Binder variants against the nickel-type superoxide dismutase maturation protease

Target protease: MTGRQQGGGLVPFGVVVVAGPSMRPRLRDGDLVLVRYGARLRPEAVALFRHPRRPELLVLKRAAERRPDGWWMLSDNQGVRSDSREYGPVAEELVLGRVVARLWPRPGRLGRYRPVDLDL

Starting minibinder: SAAAREEARRARVLPRALRAIRILKAMLRRLRATRIVARLVGDDGRGNAIFQLSFTLRGRPHVLRIVYVPTSEADAEQ

Predicted complex (target, then binder):
Amino acid sequence: MTGRQQGGGLVPFGVVVVAGPSMRPRLRDGDLVLVRYGARLRPEAVALFRHPRRPELLVLKRAAERRPDGWWMLSDNQGVRSDSREYGPVAEELVLGRVVARLWPRPGRLGRYRPVDLDL
Amino acid sequence: SAAAREEARRARVLPRALRAIRILKAMLRRLRATRIVARLVGDDGRGNAIFQLSFTLRGRPHVLRIVYVPTSEADAEQ
Repeated sequence: MTGRQQGGGLVPFGVVVVAGPSMRPRLRDGDLVLVRYGARLRPEAVALFRHPRRPELLVLKRAAERRPDGWWMLSDNQGVRSDSREYGPVAEELVLGRVVARLWPRPGRLGRYRPVDLDL
Repeated sequence: SAAAREEARRARVLPRALRAIRILKAMLRRLRATRIVARLVGDDGRGNAIFQLSFTLRGRPHVLRIVYVPTSEADAEQ
């Protein structure tokens, strides 16, 4: 029973706290990031999404590629494997938004990064 | 239980959310924003608190929605 809402043109923004090491070195524990909710993902973007197996959990990972059944999400930290390598592609309806900037302690834009699964 | 896990998660999230709000307020003050107010406006139905941060900057009112949930696998590995 999800109601459809036609907005007046503003896309909501939010602030998310990065927790843990999975997006090092580009995002670090405690970093504040600005998220644009509802934004379309593109490859190399950092996505905020609901964990496919634990939907109460919000997760940040880099969208590596679009697949027919969702986005293949990878940690920037190669040593952290709790990403699509463990739970598979993330369905589009689980994606909440896209990180558009770091706010604190180092304000700036996130660089593009092409994640590669190095365990092949 | 699911209820106990959810409550423990909220207890971990709230202090981080309040810290982030303090940081954002300090940043806004450095930008000379005024009337800076944060208030709890609800949740997302999954226990993730939603705050709104209202402020005036250069004479214009602004509102920023803040959702605070830990986003690491470390919090997922329980």

All structures and outcomes here are computed predictions, untested by experiment.

1. Problem: Ile66, on the binder's third strand, touches target Val15. Where does I66L stand in predicted binding against the template, the best design so far? Solution: Level, so the starting design stays. Leucine keeps the contact, suggesting that either hydrophobic shape fits. The pose shifts, adding backbone hydrogen bonds to target Val17 without evident benefit.

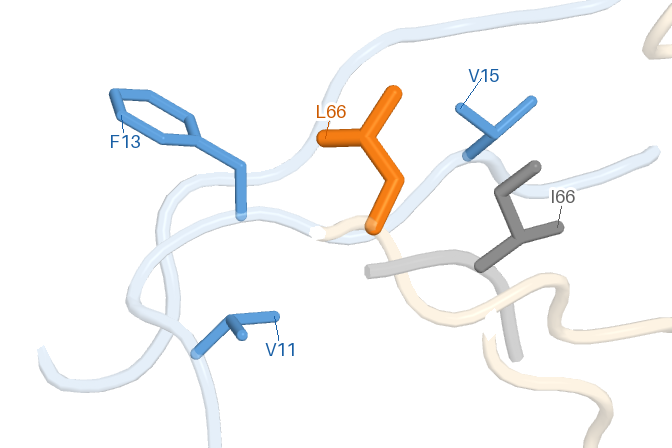
I66L with target Val11, Phe13 and Val15, showing the old side chain in gray, the new in orange and target residues in blue. Throughout, dashed lines are the polar contacts of just the one model drawn; only those that persist from model to model count as bonds in the text.

2. Problem: Ala20, on the binder's first helix, rests against target Leu32. Would A20M be a stronger or weaker candidate? Solution: Weaker, the prediction suggests. The mutant cannot be placed reliably, so contacts offer no explanation, though methionine may be too bulky here.

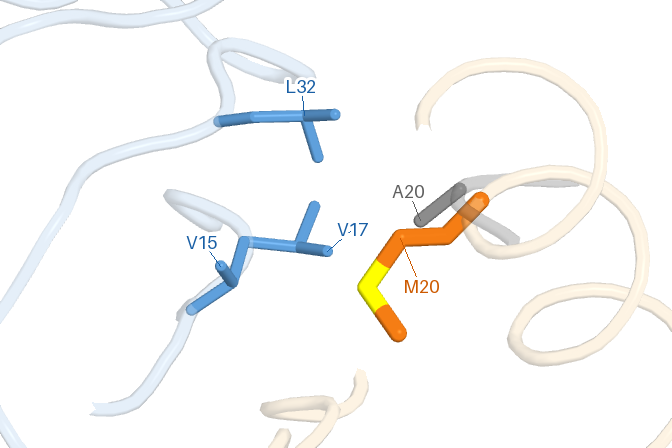
A20M with target Val15, Val17 and Leu32.

3. Problem: Asp43, on the binder's first strand, has no consistent target contact. Does D43R strengthen, weaken or preserve binding? Solution: It greatly strengthens predicted binding and becomes the template. Arg43 also lacks a stable partner, but the binder repositions. Its Val67 meets target Val16 and pairs backbones with target Val17, while its Arg46 trades proximity to target Arg50 for Arg54. The charge reversal probably acts indirectly.

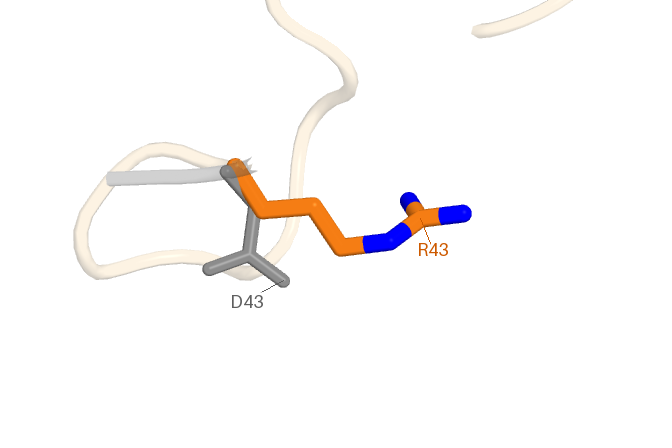
D43R, with the old binder laid onto the new pose and no target residue near enough to draw.

4. Problem: Binder Val67, on the third strand, touches target Val16 and pairs backbones with target Val15 and Val17. Where does V67Q stand? Solution: Level in predicted binding, and the template stays. Glutamine keeps the pairing and exchanges the hydrophobic contact for a hydrogen bond to target Tyr37, apparently an even trade.

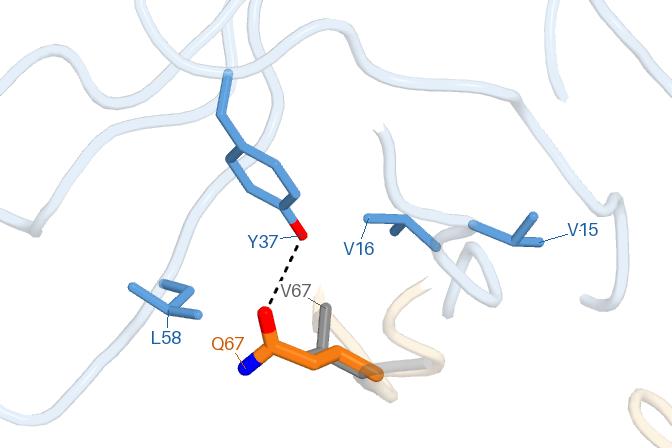
V67Q with target Val15, Val16, Tyr37 and Leu58.

5. Problem: Binder Met27, on the first helix, lies against target Leu103 and Trp104. Would M27Q bind more strongly or weakly? Solution: Far more weakly, as modelled. Glutamine hydrogen-bonds to the backbone of target Leu103, the pose moves, and binder Arg16 loses its salt bridge to target Asp29. An amide probably covers this greasy patch poorly.

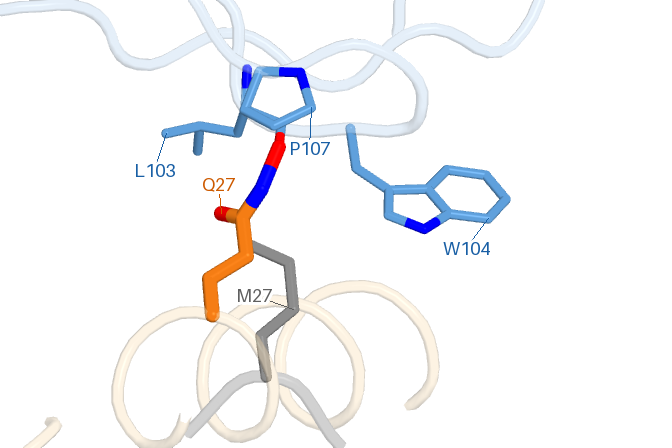
M27Q with target Leu103, Trp104 and Pro107.

6. Problem: Binder Tyr68, on the third strand, covers target Val17 and Ala19. What does Y68F do to binding? Solution: Weakens it sharply, by this prediction. Phenylalanine only grazes Val17, and binder Thr71 loses its hold on target Ser22 and Met23. The tyrosine hydroxyl may help position the ring and the following loop.

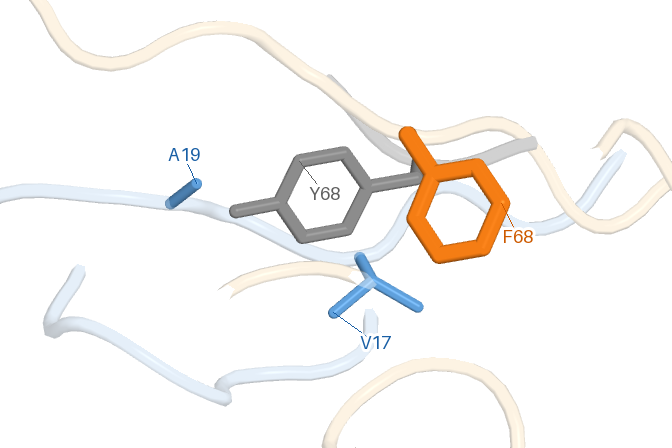
Y68F with target Val17 and Ala19.

7. Problem: Binder Val69, on the third strand, nestles among target Val16, Leu48, Leu58 and Val59, pairing backbones with Val17 and Ala19. Where does V69H stand? Solution: Far behind the template in predicted binding. No trustworthy pose emerges, but a larger, polar ring plausibly suits this hydrophobic pocket badly.

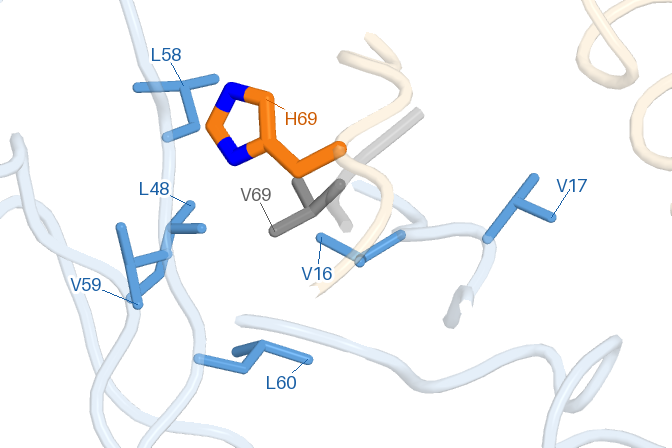
V69H laid onto the earlier pose, with target Val16, Val17, Leu48, Leu58, Val59 and Leu60.

8. Problem: Binder Gln52, on the second strand, has no lasting contact, while binder Tyr68 covers target Val17 and Ala19. Is Q52H+Y68H a stronger or weaker candidate? Solution: Stronger, as computed, and both substitutions enter the template. His52 brushes target Val11, His68 keeps tyrosine's contacts, and binder Thr71 settles against target Ser22. A polar ring may suit position 68, though neither substitution can be credited alone.

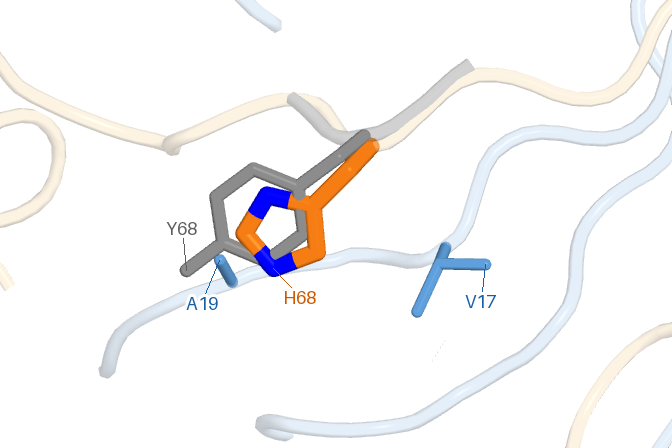
Y68H with target Val17 and Ala19.

9. Problem: Binder Arg65, on the third strand, touches target Val11 and Tyr37 and pairs backbones with Phe13 and Val15. Does R65I strengthen, weaken or preserve binding? Solution: It greatly weakens predicted binding. The pose shifts, and isoleucine merely skims target Phe13, Gly14 and Val15, losing the pairing. A long, flexible side chain may help seat this end of the strand.

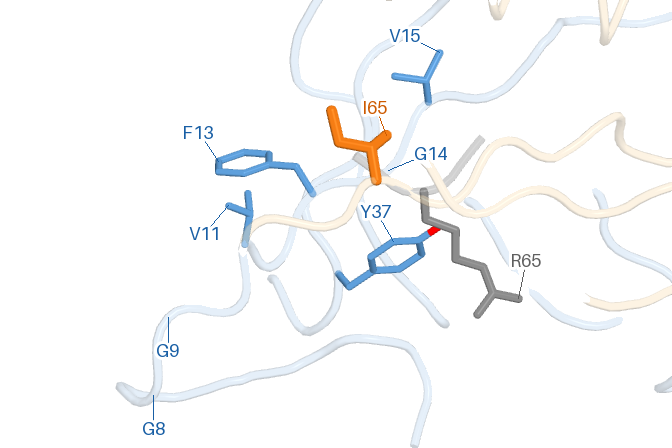
R65I with target Gly8, Gly9, Val11, Phe13, Gly14, Val15 and Tyr37.

10. Problem: Binder Val67 still touches target Val16 from the paired strand. Where does V67E stand? Solution: Ahead in predicted binding, making it the template. Glutamate retains the pairing and hydrogen-bonds to target Tyr37, while binder Ile66 and Val69 gain contacts with target Val15 and Leu60, respectively. Glutamine also reaches Tyr37 without improving an earlier template, so the charge or the neighboring packing may matter.

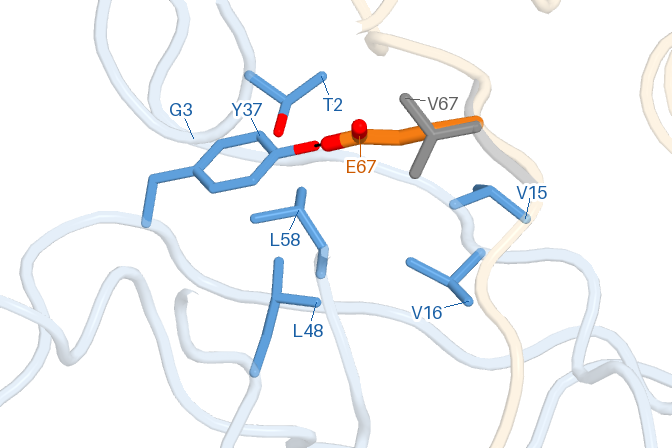
V67E with target Thr2, Gly3, Val15, Val16, Tyr37, Leu48 and Leu58.

11. Problem: Binder Ile50, on the second strand, touches target Thr2. Binder Thr71, in a loop, hydrogen-bonds to target Ala19, Gly20, Ser22 and Lys61. Is I50L+T71Y stronger or weaker? Solution: Weaker, as modelled. Leu50 grazes target Gln6, Tyr71 makes only glancing contacts, and binder Pro70 loses its backbone bond to target Leu60. Tyrosine may be too large for threonine's network, although the substitutions are not tested separately.

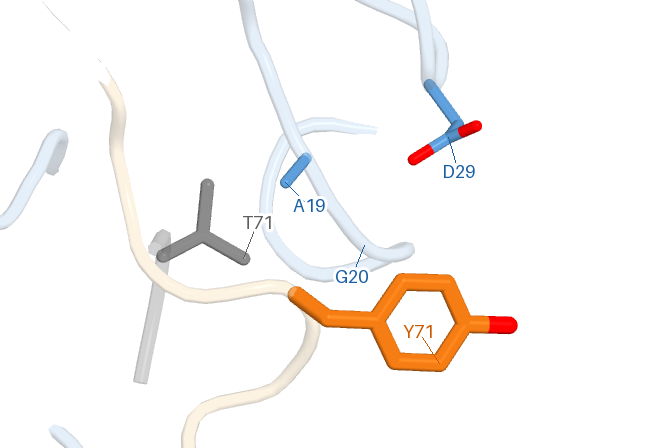
T71Y, with the old binder laid onto the new pose, beside target Ala19, Gly20 and Asp29.

12. Problem: Binder Arg16, on the first helix, forms a salt bridge with target Asp29 and hydrogen-bonds to the backbone of target Val18. How does R16P affect binding? Solution: Weakens it, by this prediction. Proline touches target Val17 but makes neither bond, and binder Glu67 loses target Tyr37. The missing polar bonds probably matter, and proline may also strain the helix.

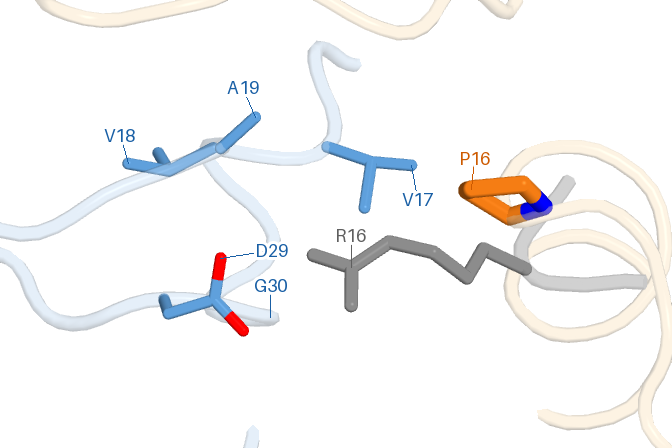
R16P with target Val17, Val18, Ala19, Asp29 and Gly30.

13. Problem: On the binder's first helix, Ala20 and Ile23 share target Leu32, and Ile23 also meets target Trp104. Where does A20I+I23L stand? Solution: Far behind in predicted binding. In a shifted pose, Ile20 touches target Val17 and Leu32, Leu23 keeps only Trp104, and binder Arg19 loses Trp104. Bulk at position 20 may displace the helix, consistent with A20M, but either substitution could contribute.

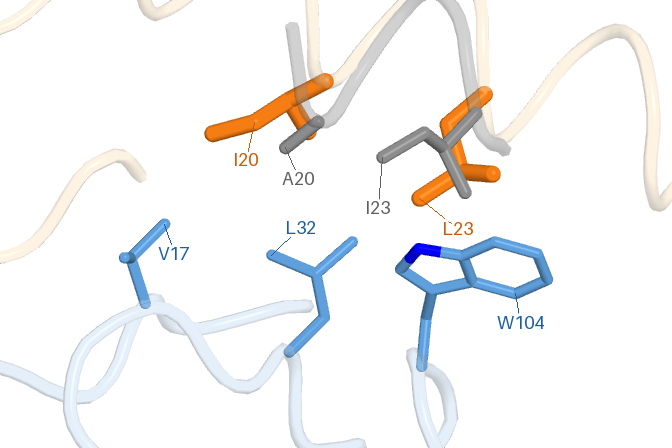
A20I+I23L with target Val17, Leu32 and Trp104.

14. Problem: Binder Arg65 leans on target Tyr37, and binder Glu67 hydrogen-bonds to it. Would R65Q+E67Q be stronger or weaker? Solution: Neither; it is predicted to be equivalent, and the template stays. Both glutamines keep the backbone pairing and bond to Tyr37, though binder Glu73 loses its bond to target His51. Long neutral side chains apparently can replace this charged pair.

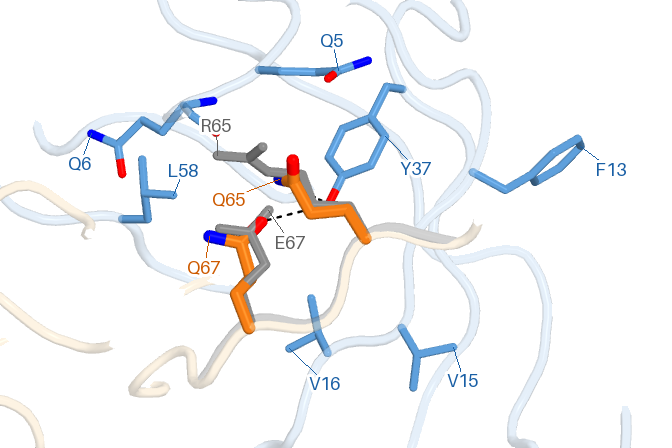
R65Q+E67Q with target Gln5, Gln6, Phe13, Val15, Val16, Tyr37 and Leu58.

15. Problem: Binder Val69 sits among target Val16, Leu48, Leu58, Val59 and Leu60. Does V69F strengthen, weaken or preserve binding? Solution: It severely weakens computed binding. Phenylalanine keeps only Leu58, and binder Pro70 and Thr71 lose backbone bonds to target Leu60 and Ala19. With histidine also faring badly, the pocket seems too small for a ring.

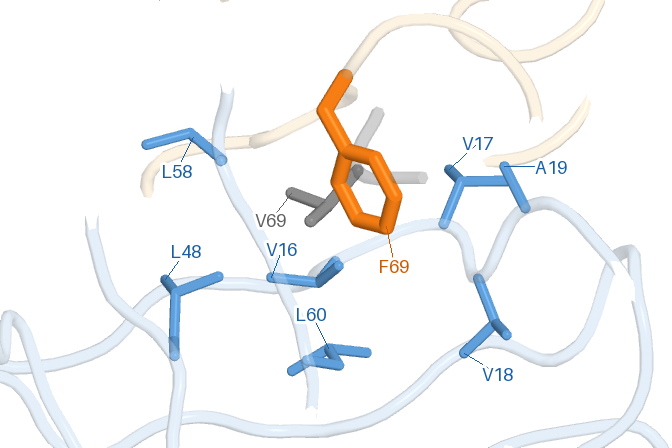
V69F with target Val16, Val17, Val18, Ala19, Leu48, Leu58 and Leu60.

16. Problem: Binder Glu67 hydrogen-bonds to target Tyr37. Where does E67I stand? Solution: Behind the template in predicted binding. Isoleucine keeps the backbone pairing but swaps that bond for contact with target Val16, while binder Val63 and Ile66 lose target Val11 and Val15. Like valine, it seems to seat the strand less well than glutamate.

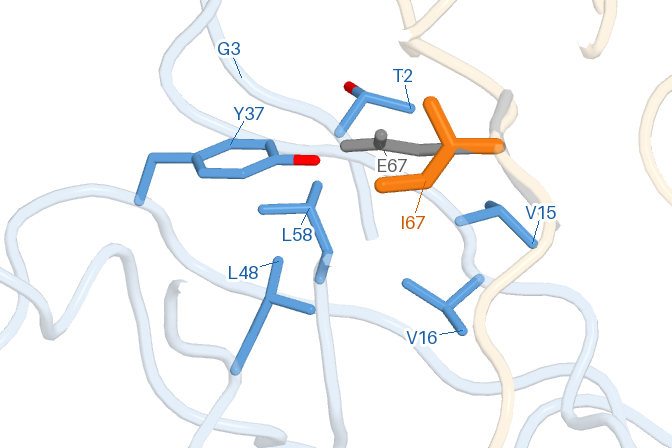
E67I with target Thr2, Gly3, Val15, Val16, Tyr37, Leu48 and Leu58.

The best design overall is mutant 10, carrying D43R+Q52H+V67E+Y68H. It is predicted to bind far better than the start, with a confidently modelled interface.

Its sequence: SAAAREEARRARVLPRALRAIRILKAMLRRLRATRIVARLVGRDGRGNAIFHLSFTLRGRPHVLRIEHVPTSEADAEQ

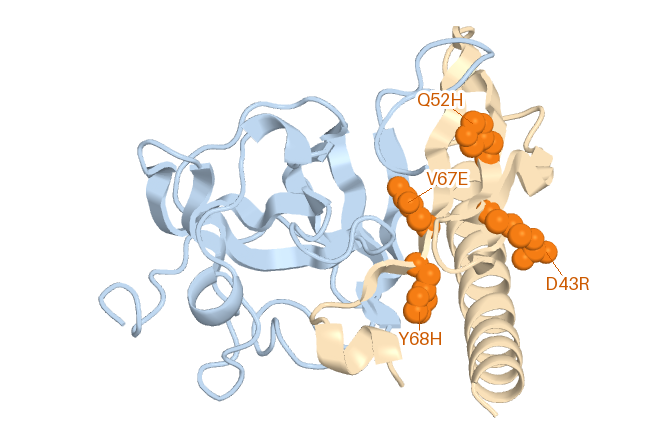
The final complex, with the target pale blue, the binder pale orange and side chains that differ from the start as orange spheres.

What does this target want? The predictions favor a binder strand, through positions 65 to 69, that pairs backbones with target Phe13 to Ala19. On that strand they favor compact valine at 69, a polar ring at 68, isoleucine or leucine at 66, and long polar side chains at 65 and 67 near target Tyr37, either arginine with glutamate or two glutamines. Binder Thr71 extends the hydrogen bonding into the adjoining target loop.

On the binder's first helix, they favor Arg16 for target Asp29, small Ala20, and hydrophobic Ile23 and Met27 for the patch of target Leu32, Leu103 and Trp104. Away from direct contact, arginine is preferred to aspartate at binder position 43.

They disfavor rings at binder position 69, phenylalanine at 68, isoleucine at 65 or 67, bulk at 20, glutamine at 27, proline at 16 and, less certainly, tyrosine at 71.